A nanobody against a CheW-like domain from Clostridium

How does a binder grip a surface made largely of beta strands? Such a site offers backbone groups that need precisely placed hydrogen-bond partners, along with greasy side chains lying right beside charged ones. That was the problem posed by this target, a CheW-like domain-containing protein from Clostridium. Nothing here was measured: the structures were computed, and every effect on binding is a prediction.

The target sequence was: MVEEQFVVFHLGKEEYAVQISQVKEIINYTEPTRMPASTDGMLGVINLRGKIVSIIDLGEKIGTGSQKELKDKKIIIIDNGNESYGVIVDEVTEVIKLNKEHIEKVDSQIIKGNKYITGIAKKENRLMIIIDLNLLTGEDVL

The starting nanobody was: DVQLVESGGGLVQPGGSLRLSCAASESIFSSHTMAWYRQGPGEQRELVAVISASGIIIYADSVKGRFTISRDNAKNMVYLLMSNLRPEDTAVYYCNRFTGSPWGQGTQVTVSS

Modelled complex:
């Protein structure tokens, strides 16, 4: 059984995991420049080494509250082959190995409106929500 | 001309410690997030630890609490202090940018009684 590594992060009280291959970089929160006519959850853009990167508040996009001050948060930089963008998360804690035996696929009707959630991982009495951040699109950022 | 040079590996007994060093070229190191990886016999290379230029540190769960990553930005060096080593830590250890670049030769760590 092939094991894959996942980056574990927090939104509110919950642990989430994303495949490490989706992650380009992890940085401290950088205040974005707000853009007019932004979609829900989009905070603006940052300049990352000469590249303009759109920044999304992932907690707002998924509908989870955040109690942590923005300056203490982290940004996960994603590149889905077409676009690069950043998602704000409360904290990034570790990398964990998971295989198919740890992961239970989630029925799409249960996760109404949250197409990004693809499963739940259970390992060593921990429960982590598996998220596919490559499913974020230009519609979700604009 | 060599962009990544890992060193400090060796043979050690279970419970022992080793300190790995990585010398990186400026083009690989400067302002980039650096990481240690390892590859055991017949296994895929896996991430062990990450350290960003600003000091964000993340560990693989299997080494958390036993390994410590650090960096010296003035010298373009990354270090991995490994303690309480176990046989399953046996691997060739590599450093690189988190987003990858050409790999170095690595340094062998062997943990056996």
């Amino acid at each position: 059984m092939v094991e894959e590594q996942f980056v574990v992060f927090h939104l509110g009280k919950e642990e989430y995991a994303v495949q490490i291959s989706q992650v380009k970089e992890i940085i401290n929160y950088t205040e974005p420049t707000r853009m007019p006519a932004s979609t829900d959850g989009m905070l603006g853009v940052i300049n990352l080494r000469g590249k303009i990167v759109s920044i999304i508040d992932l907690g707002e996009k998924i509908g989870t509250g955040s109690q942590k001050e923005l300056k203490d948060k982290k940004i996960i930089i994603i590149d889905n082959g077409n676009e690069s963008y950043g998602v704000i998360v409360d904290e990034v804690t570790e990398v964990i190995k998971l295989n198919k035996e740890h992961i239970e696929k989630v029925d799409s009707q249960i996760i109404k409106g949250n197409k990004y959630i693809t499963g739940i991982a259970k390992k060593e009495n921990r429960l982590m929500i598996i998220i596919d951040l490559n499913l974020l699109t230009g519609e979700d950022v604009l | 001309d060599v962009q990544l040079v890992e060193s400090g590996g060796g043979l050690v007994q279970p419970g022992g410690s080793l300190r790995l060093s990585c010398a990186a070229s400026e083009s690989i190191f400067s302002s980039h997030t650096m990481a240690w990886y390892r590859q055991g016999p017949g296994e895929q290379r896996e991430l062990v630890a990450v350290i960003s230029a600003s000091g964000i540190i993340i560990y693989a769960d299997s080494v958390k609490g036993r390994f410590t990553i650090s960096r010296d930005n003035a010298k373009n060096m990354v270090y991995l202090l490994m303690s309480n080593l176990r046989p399953e830590d046996t691997a060739v250890y590599y450093c690189n940018r988190f987003t990858g670049s050409p790999w170095g030769q690595g340094t062998q760590v062997t943990v056996s009684s």

Residues are numbered sequentially along each chain, with no antibody numbering scheme. In the starting model, the nanobody's second binding loop, CDR2, touched two stretches of the target, around Ile27 and around Glu94. The binder's Tyr59 and Asp61 paired backbone to backbone with target Val95, while Phe98 in CDR3 lay against target Ile20, Val23, Lys24 and Glu25. From the framework, Glu46 and Lys64 formed salt bridges with target Lys97 and Glu94, respectively. Each candidate was made from the best design so far, the template, and compared with it.

The first candidate changed serine 54 to leucine, and its predicted affinity fell sharply. In CDR2, the serine had hydrogen-bonded to target Asn28. Leucine cannot make that bond and needs more room, either of which might explain why no reliable binding arrangement emerged. The starting design remained the template.

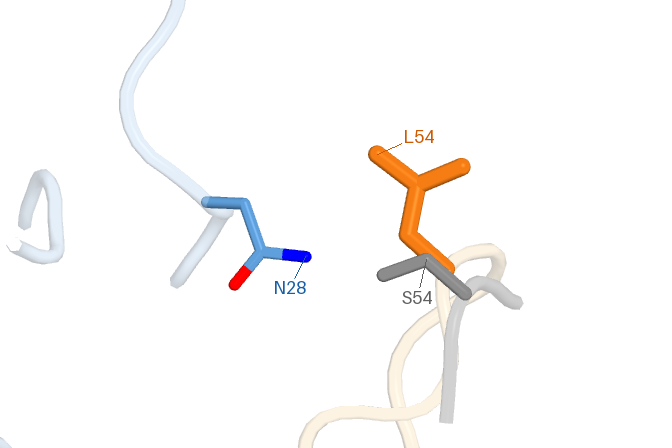
Serine 54 to leucine beside target Asn28, with the old side chain in gray, the new one in orange and the target in blue. Each close-up shows one of several predicted models, with close polar atoms joined by dashes; the discussion ignores those that don't recur across predictions.

With isoleucine 57 to threonine and isoleucine 58 to leucine, both in CDR2, the modelled interface became stronger. Position 57 had no lasting contact with the target before or after. At 58, isoleucine had rested on target Val92 and Glu94, and leucine added Thr93 and Val95. Leucine branches farther from the backbone, which plausibly let it cover more of that strand, although this pairing could not separate the two mutations. Both entered the template.

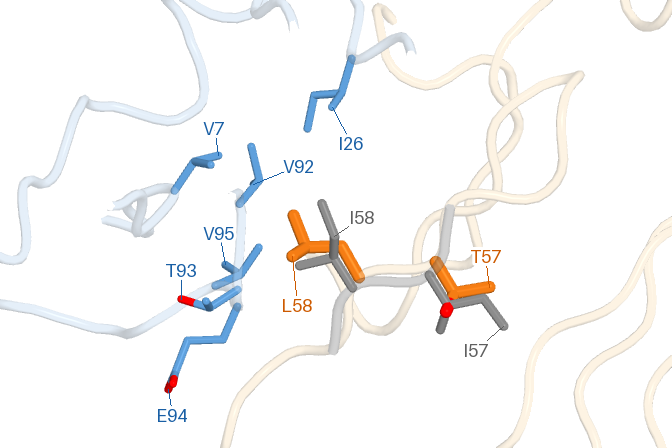
Isoleucine 58 to leucine and isoleucine 57 to threonine, with target Val7, Ile26 and Val92 through Val95.

Changing isoleucine 28 to threonine made the binder, by prediction, neither appreciably tighter nor looser. Neither side chain at this CDR1 position kept up any contact with the target, so the added polarity probably mattered little. The mutation was not retained.

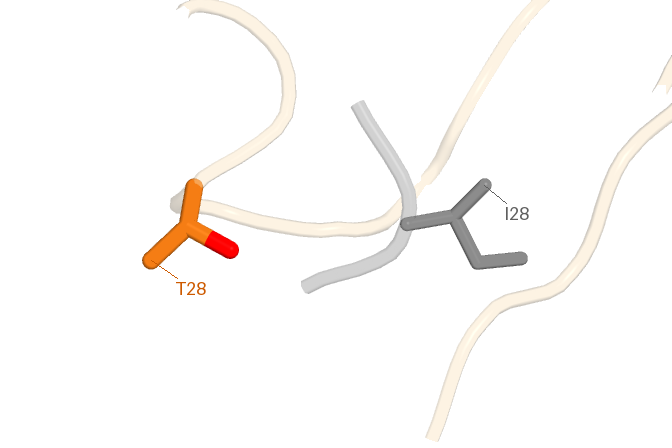
Isoleucine 28 to threonine, with the old binder laid onto the new pose and no target residue near enough to draw.

Consider next tyrosine 59 to tryptophan together with phenylalanine 98 to tryptophan. Computed affinity was lowered. Position 59 kept its backbone bond to target Val95. At 98, the larger ring stayed on target Ile20 and Val23, traded Lys24 for Ile26 and hydrogen-bonded to the Val23 backbone. The binder's Asp61 also gained a salt bridge to target Lys123. These contacts did not explain the decline, and neither tryptophan was kept.

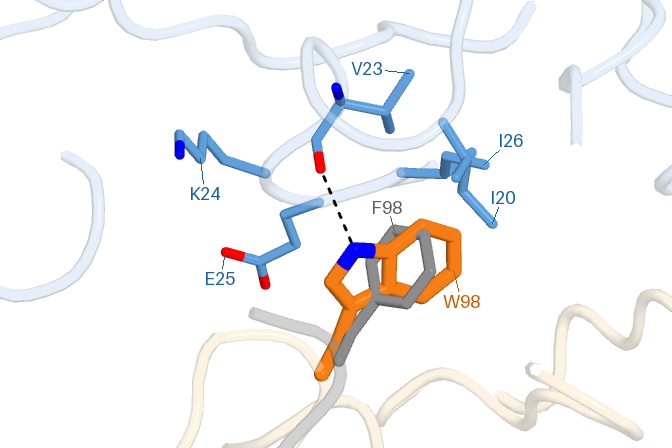
Phenylalanine 98 to tryptophan, with target Ile20 and Val23 through Ile26.

Under serine 31 to alanine and tyrosine 59 to valine, the predicted interface became much weaker. In CDR1, Ser31 had made a hydrogen bond involving backbone with target Arg49, whereas alanine only grazed that residue. Val59 preserved the backbone pairing with target Val95, and the bridge from binder Asp61 to target Lys123 appeared again. The cost may have come from the lost bond or from removing a ring that supported the binder's own structure. The template stood.

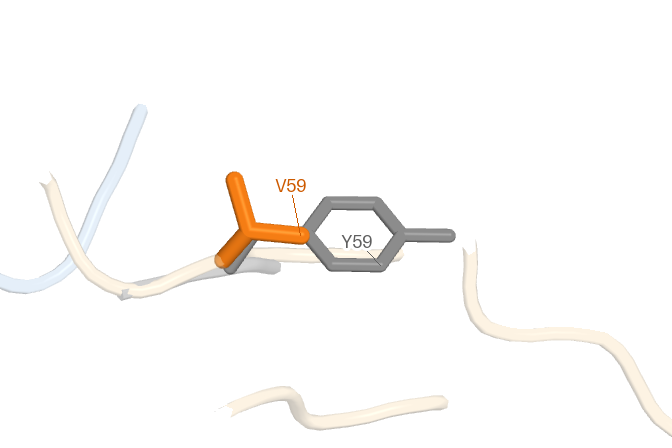
Tyrosine 59 to valine, with no target residue close enough to be drawn.

Mutating serine 52 to lysine was predicted to give a far looser binder. This CDR2 serine had only brushed target Ile26, and with lysine the complex could not be modelled with confidence. A long, charged side chain was presumably hard to accommodate so near a hydrophobic residue, and the serine stayed.

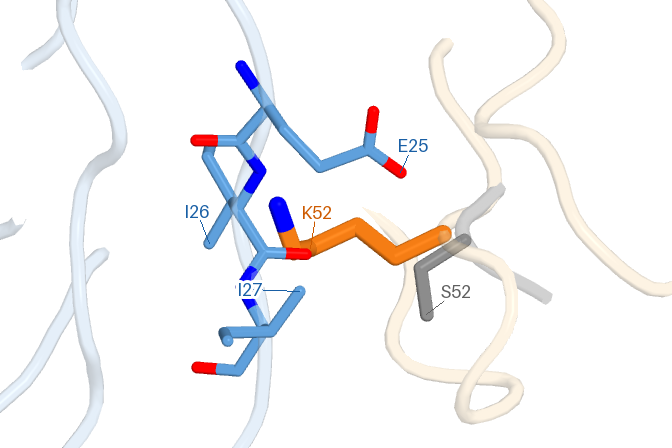
Serine 52 to lysine, with the variant laid onto the earlier design's pose beside target Glu25, Ile26 and Ile27.

The next candidate combined isoleucine 56 to proline with leucine 58 to glycine, and expected affinity dropped steeply. Ile56 had nestled against target Ile27, Asn28 and Lys74, while Leu58 had covered Val92 through Val95. No convincing complex remained. Proline restricts the backbone and glycine has no side chain, so the pair may have disturbed both the shape and the packing of CDR2. Neither went forward.

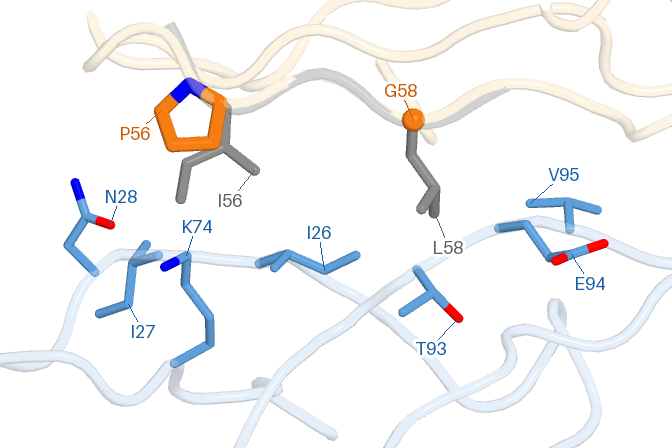
Leucine 58 to glycine and isoleucine 56 to proline, laid onto the earlier design's pose with target Ile26 through Asn28, Lys74 and Thr93 through Val95.

With serine 52 to leucine, the computed interface became far weaker. The serine's light touch on target Ile26 again gave way to an uncertain pose. Since an uncharged residue had now fared as poorly as lysine, size seemed the likelier problem: a residue that makes little contact may still have little room. The template was unchanged.

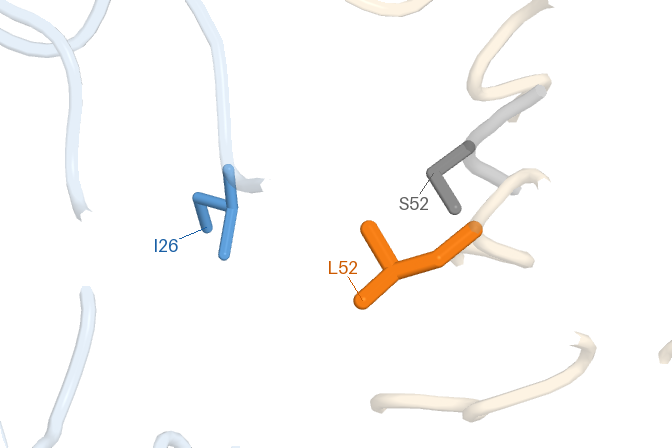
Serine 52 to leucine next to target Ile26.

Changing isoleucine 56 to asparagine likely made a much looser binder. The isoleucine's packing on target Ile27, Asn28 and Lys74 was replaced by no dependable arrangement at all. Asparagine is similar in size but polar, so this single mutation suggested that hydrophobic contact mattered here, including perhaps with the carbon portions of polar neighbours. Isoleucine was retained.

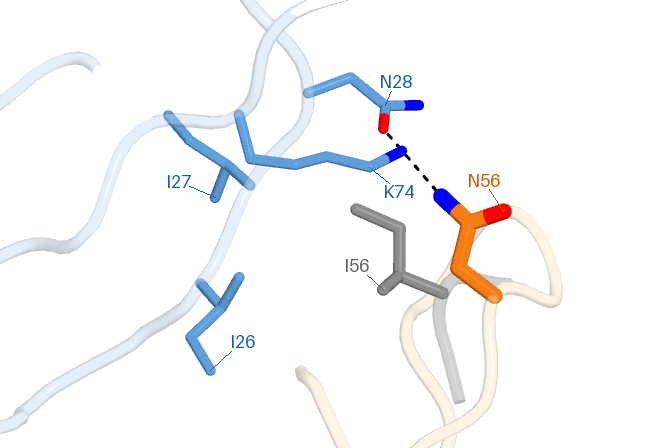
Isoleucine 56 to asparagine, with target Ile26, Ile27, Asn28 and Lys74.

Now take leucine 58 to valine. Predicted affinity was lowered. Valine held on to target Val92 and Glu94 but lost Thr93 and Val95, returning to the footprint of the original isoleucine. Both valine and isoleucine branch right next to the backbone, which supported the idea that leucine's shape suited this strand better. Leucine stayed.

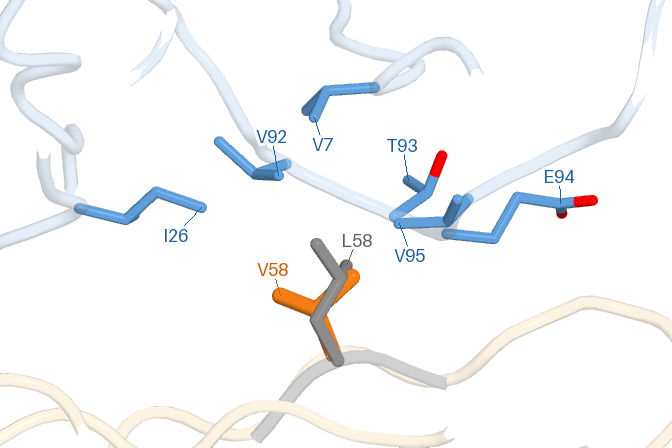
Leucine 58 to valine, with target Val7, Ile26 and Val92 through Val95.

Under isoleucine 56 to tyrosine and phenylalanine 98 to asparagine, the modelled interface weakened greatly. The old side chains had packed around target Ile27 and Val23, respectively, and the new pair yielded no trustworthy pose. Crowding at 56, loss of hydrophobic surface at 98, or both could have been responsible. The pair was set aside.

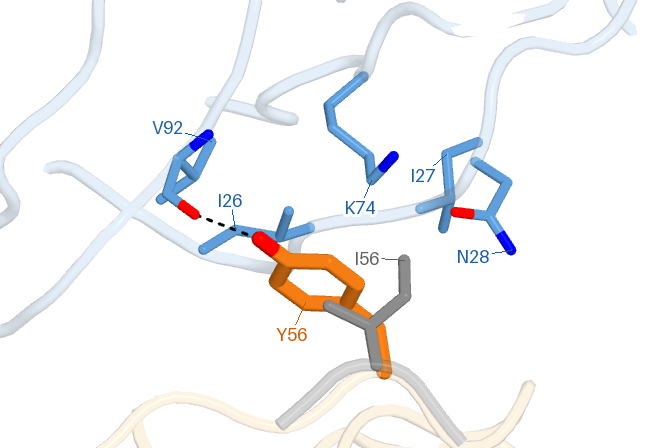
Isoleucine 56 to tyrosine, with target Ile26 through Asn28, Lys74 and Val92.

Mutating threonine 33 to asparagine was predicted to make a tighter binder. The CDR1 threonine had only skimmed target Glu25 and Ile26, whereas asparagine hydrogen-bonded to the Ile26 backbone. Its amide reaches farther than threonine's hydroxyl, which probably brought the strand within range. This candidate became the template.

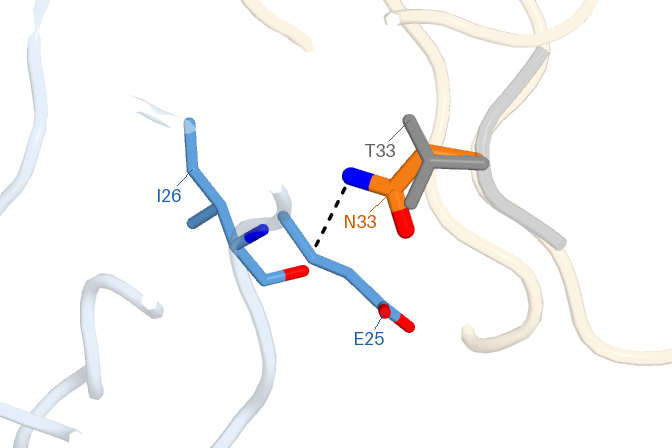
Threonine 33 to asparagine, with target Glu25 and Ile26.

Then came threonine 99 to histidine, and computed affinity was raised. In CDR3, threonine had leaned on target Lys24. Histidine instead packed on Ile20 and hydrogen-bonded to the backbones of Ile20 and Val23, while the binder's Ile56 gained contact with target Ile26. A flat ring bearing polar nitrogens seemed well suited to a spot offering both hydrophobic surface and accessible backbone. The mutation was carried forward.

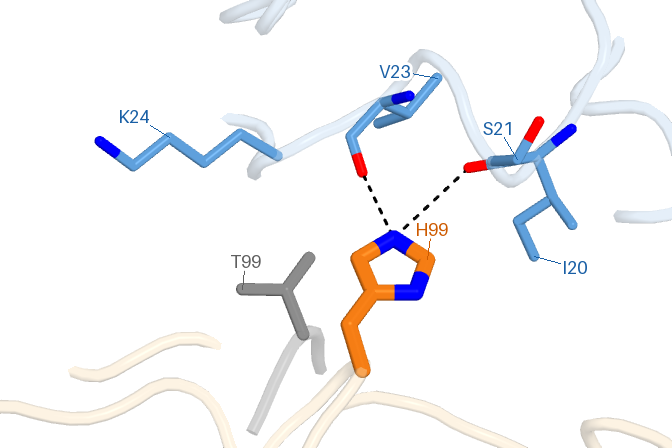
Threonine 99 to histidine, with target Ile20, Ser21, Val23 and Lys24.

With isoleucine 56 to histidine and tyrosine 59 to asparagine, the predicted interface became much weaker. His56 kept target Lys74 and bonded to the Val92 backbone, but gave up Ile26, Ile27 and Asn28. Asn59 maintained the pairing with target Val95. Elsewhere, the binder's Asn33 and Ser54 regained bonds to target Ile26 and Asn28, Leu58 shifted from target Val7 to Ile26, and Lys64 lost a bond to the target's Thr93 backbone. The added hydrogen bonds apparently could not offset the losses, though neither mutation could be blamed alone. The template held.

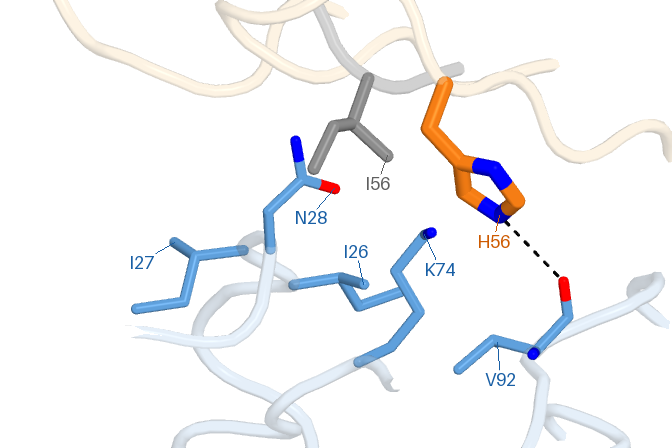
Isoleucine 56 to histidine, with target Ile26 through Asn28, Lys74 and Val92.

Changing asparagine 33 to serine and serine 52 to glycine left the binder about as tight as before, by prediction. In this template, Asn33 rested on target Glu25 without its earlier backbone bond, and serine made only glancing contact there. Gly52 lost the faint contact with target Ile26. This fitted a preference for small residues at 52, although the two mutations could have offset each other. Neither was adopted.

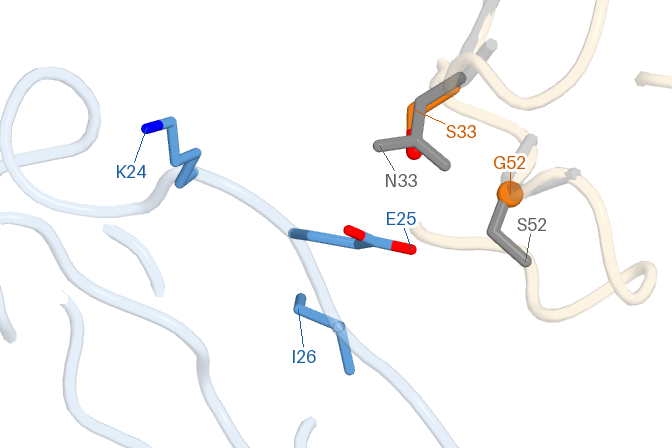
Asparagine 33 to serine and serine 52 to glycine, with target Lys24, Glu25 and Ile26.

The best design overall therefore carried four mutations: threonine 33 to asparagine, isoleucine 57 to threonine, isoleucine 58 to leucine and threonine 99 to histidine. Its interface was modelled with confidence, and it was predicted to bind far better than the start.

Its sequence was: DVQLVESGGGLVQPGGSLRLSCAASESIFSSHNMAWYRQGPGEQRELVAVISASGITLYADSVKGRFTISRDNAKNMVYLLMSNLRPEDTAVYYCNRFHGSPWGQGTQVTVSS

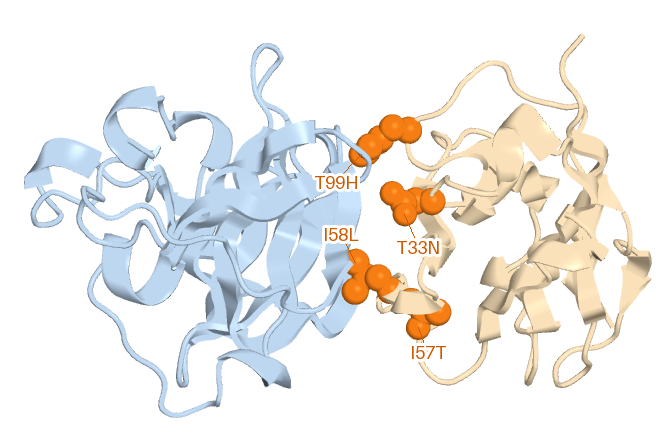
The final complex, with the target in pale blue, the binder in pale orange and the side chains that differ from the start as orange spheres.

So what did this target want? The predictions favored aliphatic packing from CDR2: isoleucine at 56 against target Ile26 through Asn28 and Lys74, and leucine at 58 across Val7 and Val92 through Val95. In CDR3, they favored histidine at 99, reaching the backbones of target Ile20 and Val23, next to the retained Phe98. Asparagine beat threonine at 33, although its hydrogen bond came and went between models. Around these, the best design preserved the backbone pairing of positions 59 and 61 with target Val95, the contacts of Leu47 with target Gln5 and Ile20, and the salt bridges from Glu46 and Lys64.

The predictions argued against bulk at 52, leucine in place of the small, polar Ser54, a polar replacement for Ile56 and a shorter side chain at 58. They also favored leaving Tyr59 and Phe98 alone, with the caution that those were only ever changed alongside another residue.